The target is an HTH arsR-type domain-containing protein from a Flavobacteriia bacterium.

Target sequence: MYKYTGLFKALSDETRLRILHILMVAEKELCACEFTDVLEVTTYNISKHIKILKNANLIAERKEGRWVYYSIKTNKANFHNYIQKAILEMENAQLKKDIKELGERLKLRIDETCPVGVQKGHLKSKSGIKCC

Starting nanobody, numbered sequentially along the chain: QVQLQESGGGLVQAGGSLRLSCAASGRIEPGFRTGWFRQAPGKEREFVTAIGWRFGNTNYADSVKGRFTISRDNAKNTAYLQMNSLKPEDTAVYYCAGFDFSFDPRDGGDAYWGQGTQVTVSS

Computed backbone of the complex, before any changes:
């Protein structure tokens, strides 16, 4: 039973739902700096949310050299597929803004593999996930 | 560059059904969506439906929910619009649209457009 309660606890947060939503809508892997700029959440808090989502098996991590990318974790189980569909059905002004902000942020990518760092410098913390 | 090839329009009596296809070719990137917009004479082009390629998430205009179903065949890079229970007010030119998730035409974004297919529903 605890794996299900842990999953719903991981989903019970506005920022974590926004992270999952943009990952699924864009169908792309993203780095922490992109989450920070798009969601307007500090790199420290993004780091904490990412750890929670990883521990719940909702996102996957891929390391490439010094960079770390996150994506929606593919799962064959129907339960997780229904959760993903439910997240895609979410709709409000903030989620629409997140999509538009992500589209603009991704224009900074070079070769899809080396995004530039945090552009909204006041959100950068001394600790947290590195993205470039 | 994405190219869209449409097919499947025509004339049908009210209550009838039609199926449209839209084959996409060229460079299809993650986050791409395919769908349909329609434009009746004297009206603005309006959203009908769209589907995402990876997760198959769908969106429908309220006026077509329950009657229209969008689907995809990723092996053929083709989207299908099944239109059931057609009404005279569904009469329009139907345009296949292809767009990135962040450039949705509903929000003023740019899209790749098909040539348009006439759908006429007689009473």
């Amino acid at each position: 039973m605890y794996k299900y309660t842990g999953l719903f606890k991981a989903l019970s947060d506005e920022t974590r739902l926004r992270i999952l939503h943009i990952l699924m809508v864009a169908e792309k892997e993203l780095c922490a700096c992109e989450f920070t700029d798009v969601l307007e959440v500090t790199t420290y808090n993004i780091s904490k949310h990412i750890k929670i989502l990883k521990n719940a098996n909702l996102i996957a991590e891929r390391k490439e050299g010094r960079w770390v990318y996150y994506s929606i974790k593919t799962n064959k189980a129907n339960f997780h597929n229904y959760i993903q569909k439910a997240i895609l059905e979410m709709e409000n002004a903030q989620l629409k803004k997140d999509i538009k902000e992500l589209g603009e942020r991704l224009k900074l990518r070079i070769d899809e593999t080396c995004p530039v760092g945090v552009q909204k410098g006041h959100l950068k913390s001394k600790s947290g996930i590195k993205c470039c | 560059q994405v190219q869209l090839q449409e097919s499947g329009g025509g004339l049908v009596q009210a209550g009838g059904s039609l199926r449209l296809s839209c084959a996409a070719s060229g460079r299809i990137e993650p986050g791409f969506r395919t769908g349909w917009f329609r434009q009746a004479p004297g009206k603005e082009r309006e959203f009908v439906t769209a589907i995402g390629w990876r997760f198959g998430n769908t969106n429908y205009a309220d006026s077509v929910k329950g009657r229209f179903t969008i689907s995809r065949d990723n092996a053929k890079n083709t989207a299908y619009l099944q239109m059931n229970s057609l009404k005279p007010e569904d009469t329009a030119v139907y345009y296949c649209a292809g767009f990135d998730f962040s450039f949705d035409p509903r929000d003023g974004g740019d899209a790749y457009w098909g040539q348009g297919t006439q759908v006429t529903v007689s009473s």

All structures and binding outcomes here are computational estimates, and none has been measured.

Problem: The starting nanobody is the reference, the design each replacement is compared with. What does P to K at position 30, in CDR1, do to it?

Solution: The variant is expected to be a much weaker binder. P30 rests against the target's loop residue E27 and hydrogen bonds through its backbone to target K28. With lysine, no reliable binding arrangement emerges, perhaps because CDR1 depends on proline's rigid ring for its shape.

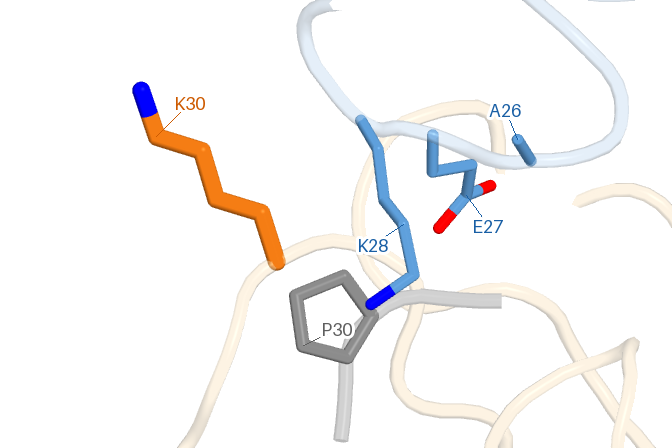
P to K at position 30, with the old side chain gray, the new one orange and target A26, E27 and K28 blue. Throughout, dashed lines are the polar contacts of just the one model drawn; the text follows the consensus of the predictions, so the two can differ.

Problem: What comes of F to D at position 101, in CDR3?

Solution: A far weaker binder is expected. F101 lies against a hydrophobic patch formed by the target's helical residues V25, A26, I99, L102 and L106. Aspartate is short, charged and costly to bury, which plausibly explains why the variant cannot be placed with confidence.

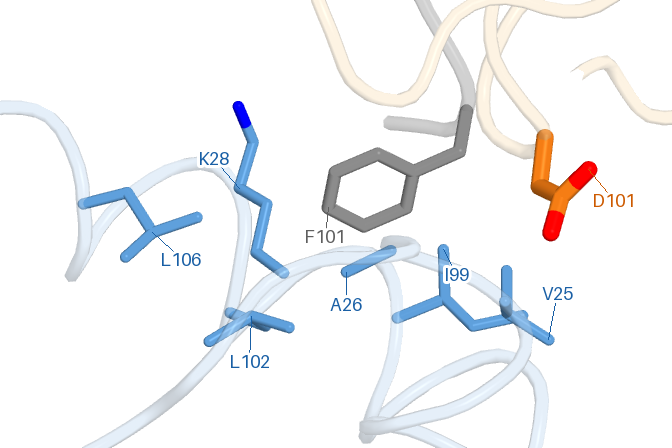
F to D at position 101, laid onto the earlier pose, with target V25, A26, I99, L102 and L106.

Problem: How does F to V at position 103, also in CDR3, fare?

Solution: This design is expected to be a stronger binder and becomes the reference. F103 only grazes target K107, and the smaller valine makes no lasting contact with the target. The contacts do not explain the gain.

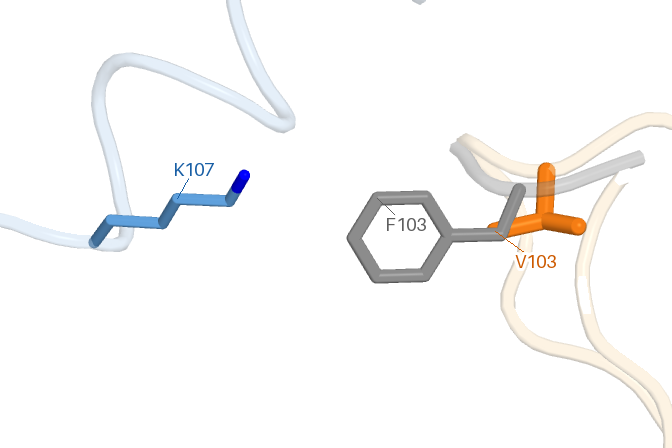
F to V at position 103, with target K107.

Problem: What is the effect of G to Y at position 31, in CDR1?

Solution: The prediction is a much weaker binder. G31 uses its backbone to hydrogen bond with the backbone of target A26 and with target E27. Such a close approach may leave no room for a ring, and the tyrosine variant has no dependable modelled fit.

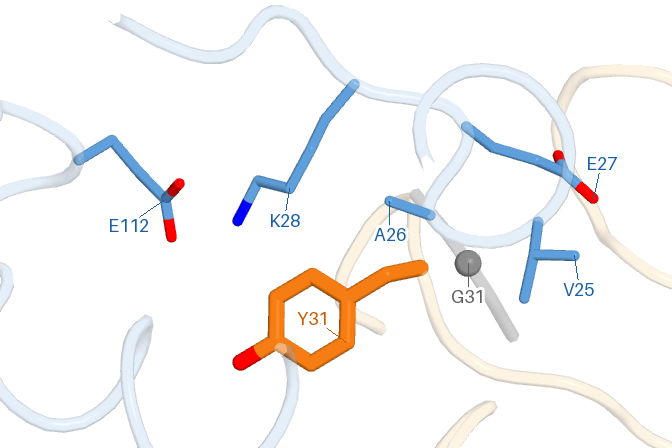
G to Y at position 31, with target A26, E27 and K28.

Problem: What does a hydroxyl add, with F to Y at position 101?

Solution: The result is expected to be a far weaker binder. Tyrosine still touches target V25, A26, L102 and L106 but loses I99. Backbone hydrogen bonds from binder P30, G31 and W53 to the target's A26 to K28 stretch also disappear. Binder R106 gains a salt bridge with target E91 but comes near the like charge of target K96. The hydroxyl may suit the nonpolar patch poorly enough to shift the whole nanobody.

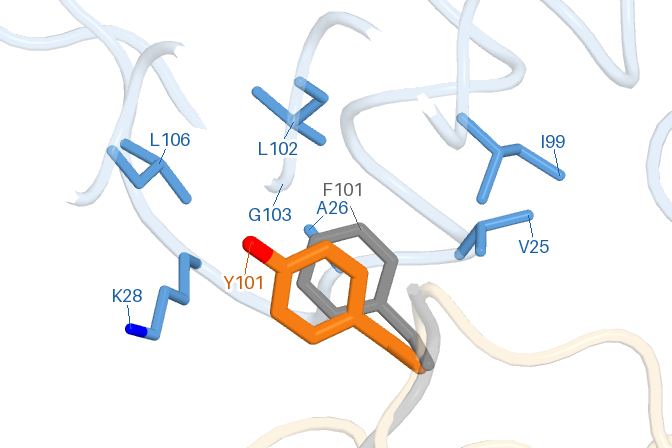
F to Y at position 101, with target V25, A26, I99, L102 and L106.

Problem: How does the design respond to G to W at position 31?

Solution: It is expected to be a much weaker binder. No credible complex is found to preserve glycine's backbone bonds to target A26 and E27. As with tyrosine, crowding is a likely cause.

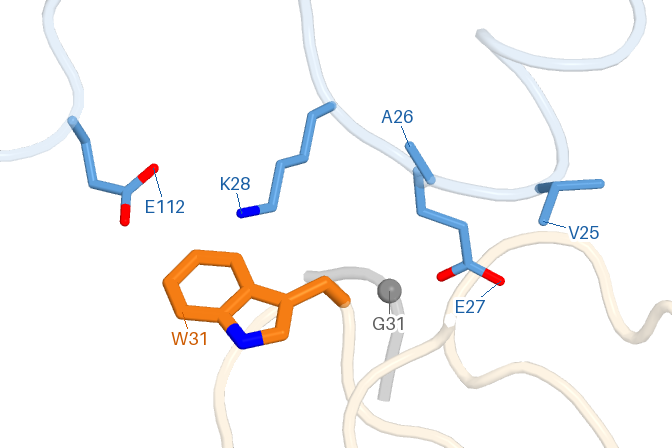
G to W at position 31, with target A26, E27 and K28.

Problem: What follows from F to W at position 55, in CDR2?

Solution: A stronger binder is expected, and the replacement joins V103 in the reference. Tryptophan keeps phenylalanine's contacts with target M24, E27, I72 and L88 and adds a hydrogen bond to the backbone of M24, while binder W53 loses its backbone bond to E27. The larger ring, with its NH donor, may better suit this mix of hydrophobic side chains and accessible backbone.

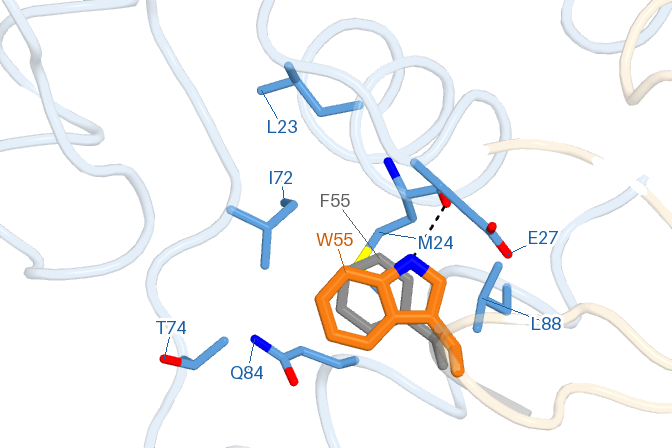
F to W at position 55, with target M24, E27, I72 and L88.

Problem: With W55 in place, what does F to Y at position 101 do?

Solution: Again the variant is expected to be a far weaker binder. Phenylalanine still covers the target patch from V25 and A26 to I99, L102 and L106, whereas tyrosine now yields no trustworthy placement. The site seems not to tolerate the hydroxyl in either background.

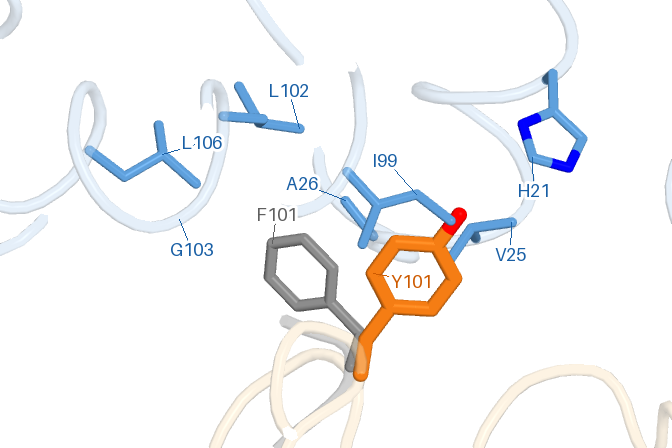
F to Y at position 101, laid onto the earlier pose, with target V25, A26, I99, L102 and L106.

Problem: Where does R to F at position 33, in CDR1, lead?

Solution: It leads to what is expected to be a much weaker binder. In the reference, R33 forms a salt bridge with target E27 and a hydrogen bond to the backbone of target V25. A phenyl ring can supply neither, and the modelled complex becomes uncertain.

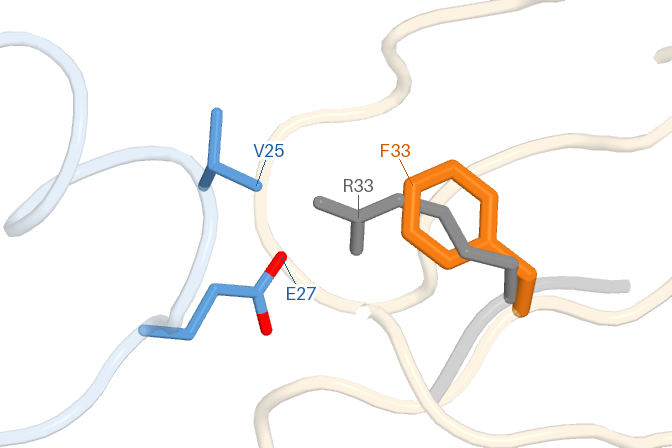
R to F at position 33, with target V25 and E27.

Problem: What about R to L at position 33?

Solution: This too is expected to be a far weaker binder. Leucine is smaller than phenylalanine but equally unable to make arginine's polar links to target V25 and E27, and no convincing fit appears. Ring bulk alone is therefore an unlikely explanation.

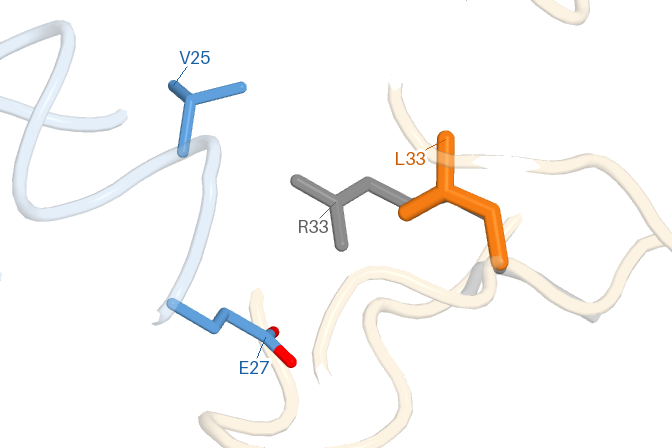
R to L at position 33, laid onto the earlier pose, with target V25 and E27.

Problem: How does a polar option, R to N at position 33, compare?

Solution: A much weaker binder is expected. Asparagine can form hydrogen bonds, yet it keeps no consistent contact with the target, so the links to V25 and E27 are gone. Together, these replacements suggest that the site needs arginine's reach, its positive charge or both.

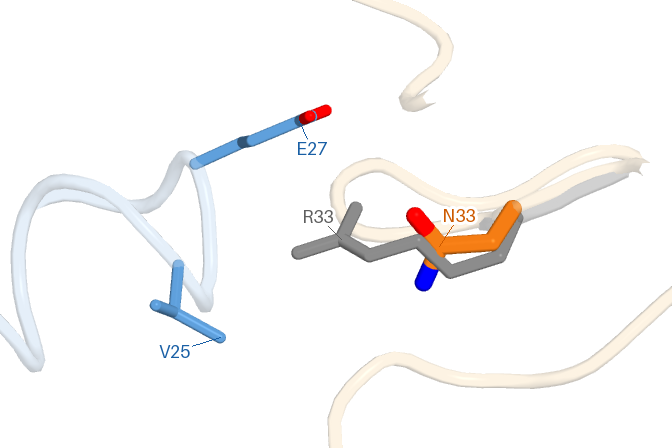
R to N at position 33, with target V25 and E27.

Problem: What happens with G to L at position 31?

Solution: The variant is expected to be a far weaker binder. G31 in this reference bonds through its backbone to target E27, while the leucine design has no reliable position on the target. Since aromatic and aliphatic side chains both fare badly, space may be tight, or the loop may need a backbone conformation that favors glycine.

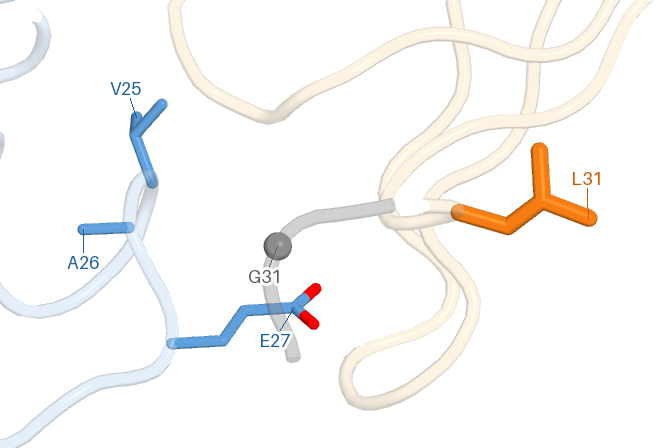
G to L at position 31, laid onto the earlier pose, with target V25, A26 and E27.

Problem: What does G to I at position 52, in CDR2, bring?

Solution: The design is expected to be a stronger binder, so I52 is carried forward with W55 and V103. Glycine only brushes target E27, whereas isoleucine reaches L88 on a target helix. Binder N57 gains hydrogen bonds to target E89 and the backbone of K85. Binder E29 no longer sits near the like charge of target E112, though the R54 bond to target E27 and the W55 bond to target M24 are lost. The new side chain probably fills a hydrophobic gap and settles CDR2 against the helix.

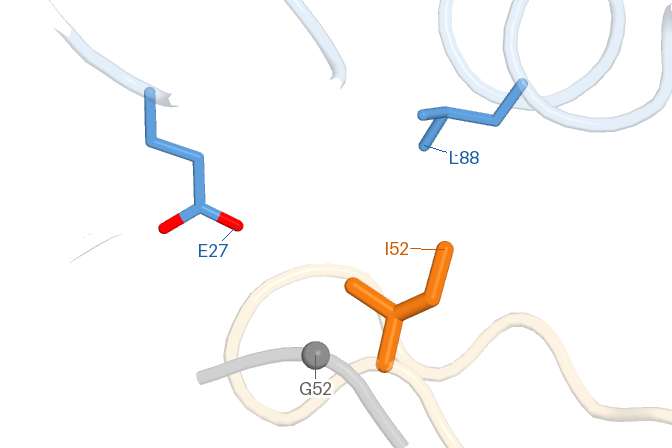
G to I at position 52, with target E27 and L88.

Problem: How does F to N at position 101 turn out?

Solution: It is expected to give a much weaker binder. A small amide replaces the ring that covers target V25, A26, I99, L102 and L106, and no secure fit is predicted. Asparagine is neutral, so aspartate's charge was probably not the only difficulty here.

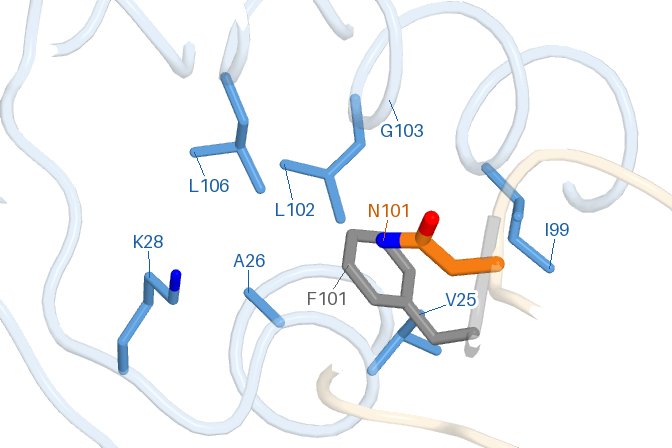
F to N at position 101, with target V25, A26, I99, L102 and L106.

Problem: What is the outcome of P to N at position 30?

Solution: A weaker binder is expected. Asparagine keeps proline's contact with target E27 and even adds a hydrogen bond to that residue's backbone, so the contacts do not account for the decline. As with lysine, losing proline's hold on the loop shape may be the cost.

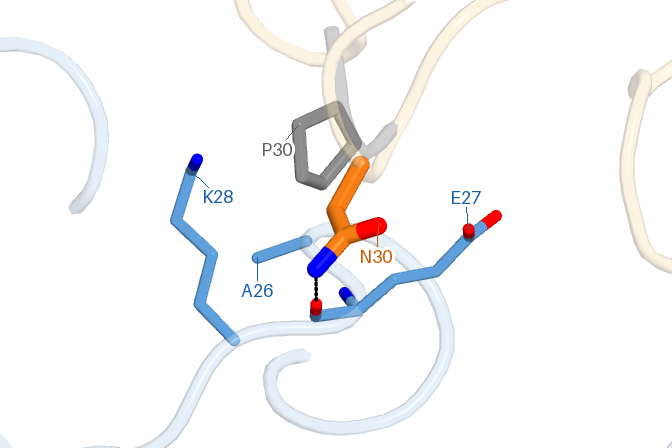
P to N at position 30, with target A26, E27 and K28.

Problem: What does I to L at position 52 do?

Solution: The variant is expected to be about as strong a binder as the reference, which keeps I52. Both isomers lean on target L88, suggesting that hydrophobic bulk matters more than branching. Binder W55 regains its hydrogen bond to the backbone of target M24, with no clear predicted benefit.

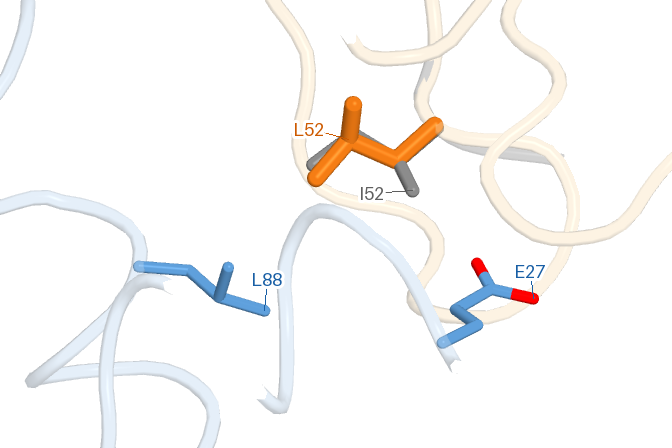
I to L at position 52, with target E27 and L88.

Problem: What results from F to T at position 101?

Solution: The expectation is a far weaker binder. Threonine's methyl group offers little of the surface that phenylalanine presents to target V25, A26, I99, L102 and L106, and the variant cannot be reliably positioned. Like the other replacements here, it brings a polar group to a patch that appears to prefer none.

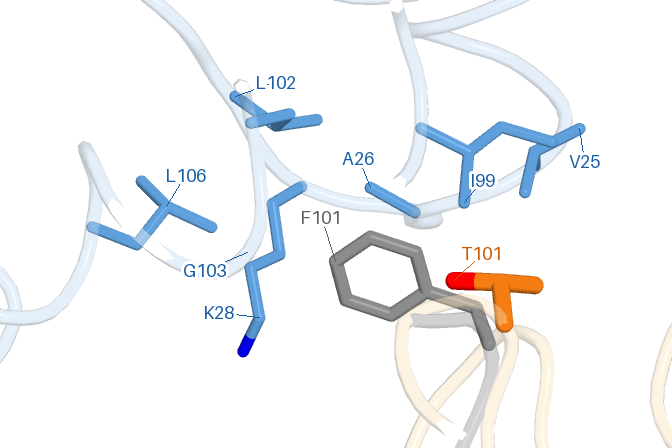
F to T at position 101, laid onto the earlier pose, with target V25, A26, I99, L102 and L106.

Problem: How does N to E at position 57, in CDR2, fare?

Solution: It is expected to make a much weaker binder. N57 sits against target L88 and hydrogen bonds to E89 and the backbone of K85. Glutamate is longer, lacks the amide donor and may be repelled by E89, any of which could explain why no convincing complex is modelled.

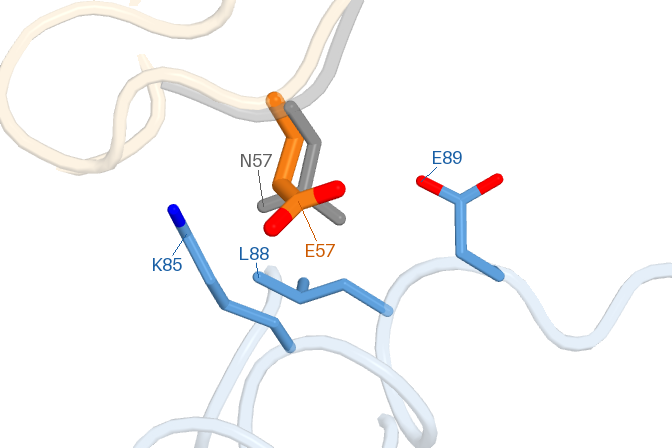
N to E at position 57, laid onto the earlier pose, with target K85, L88 and E89.

The best design combines G to I at position 52, F to W at position 55 and F to V at position 103. It has a confidently modelled interface and is expected to be a much stronger binder than the starting nanobody.

Final sequence: QVQLQESGGGLVQAGGSLRLSCAASGRIEPGFRTGWFRQAPGKEREFVTAIIWRWGNTNYADSVKGRFTISRDNAKNTAYLQMNSLKPEDTAVYYCAGFDFSVDPRDGGDAYWGQGTQVTVSS

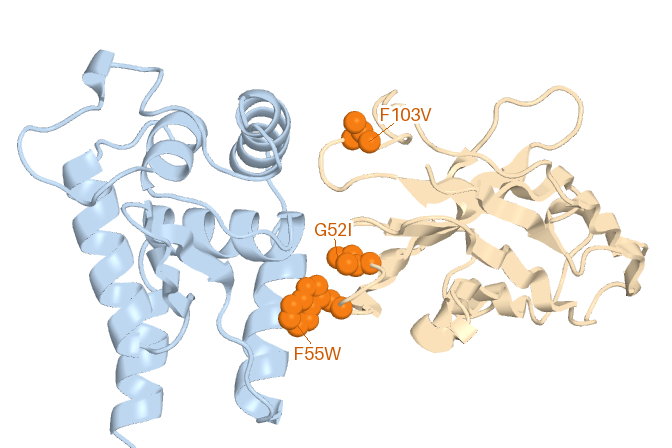
The whole final complex, with the target pale blue, the binder pale orange and the side chains that differ from the start as orange spheres.

For this target, the predictions favor phenylalanine at binder position 101, over the hydrophobic patch of V25, A26, I99, L102 and L106. Polar or charged side chains are best avoided there, even tyrosine. In CDR2, they favor isoleucine or leucine at 52 against target L88, tryptophan at 55 against target M24 and L88, and asparagine rather than glutamate at 57, beside target K85 and E89.

Near target E27, the predictions favor proline at binder position 30 and glycine at 31, where bulky side chains should be avoided. They also favor keeping R33, although its bonds to the target come from earlier references and are not among the final design's main contacts. At position 103, valine is preferred to phenylalanine for reasons the contacts leave open.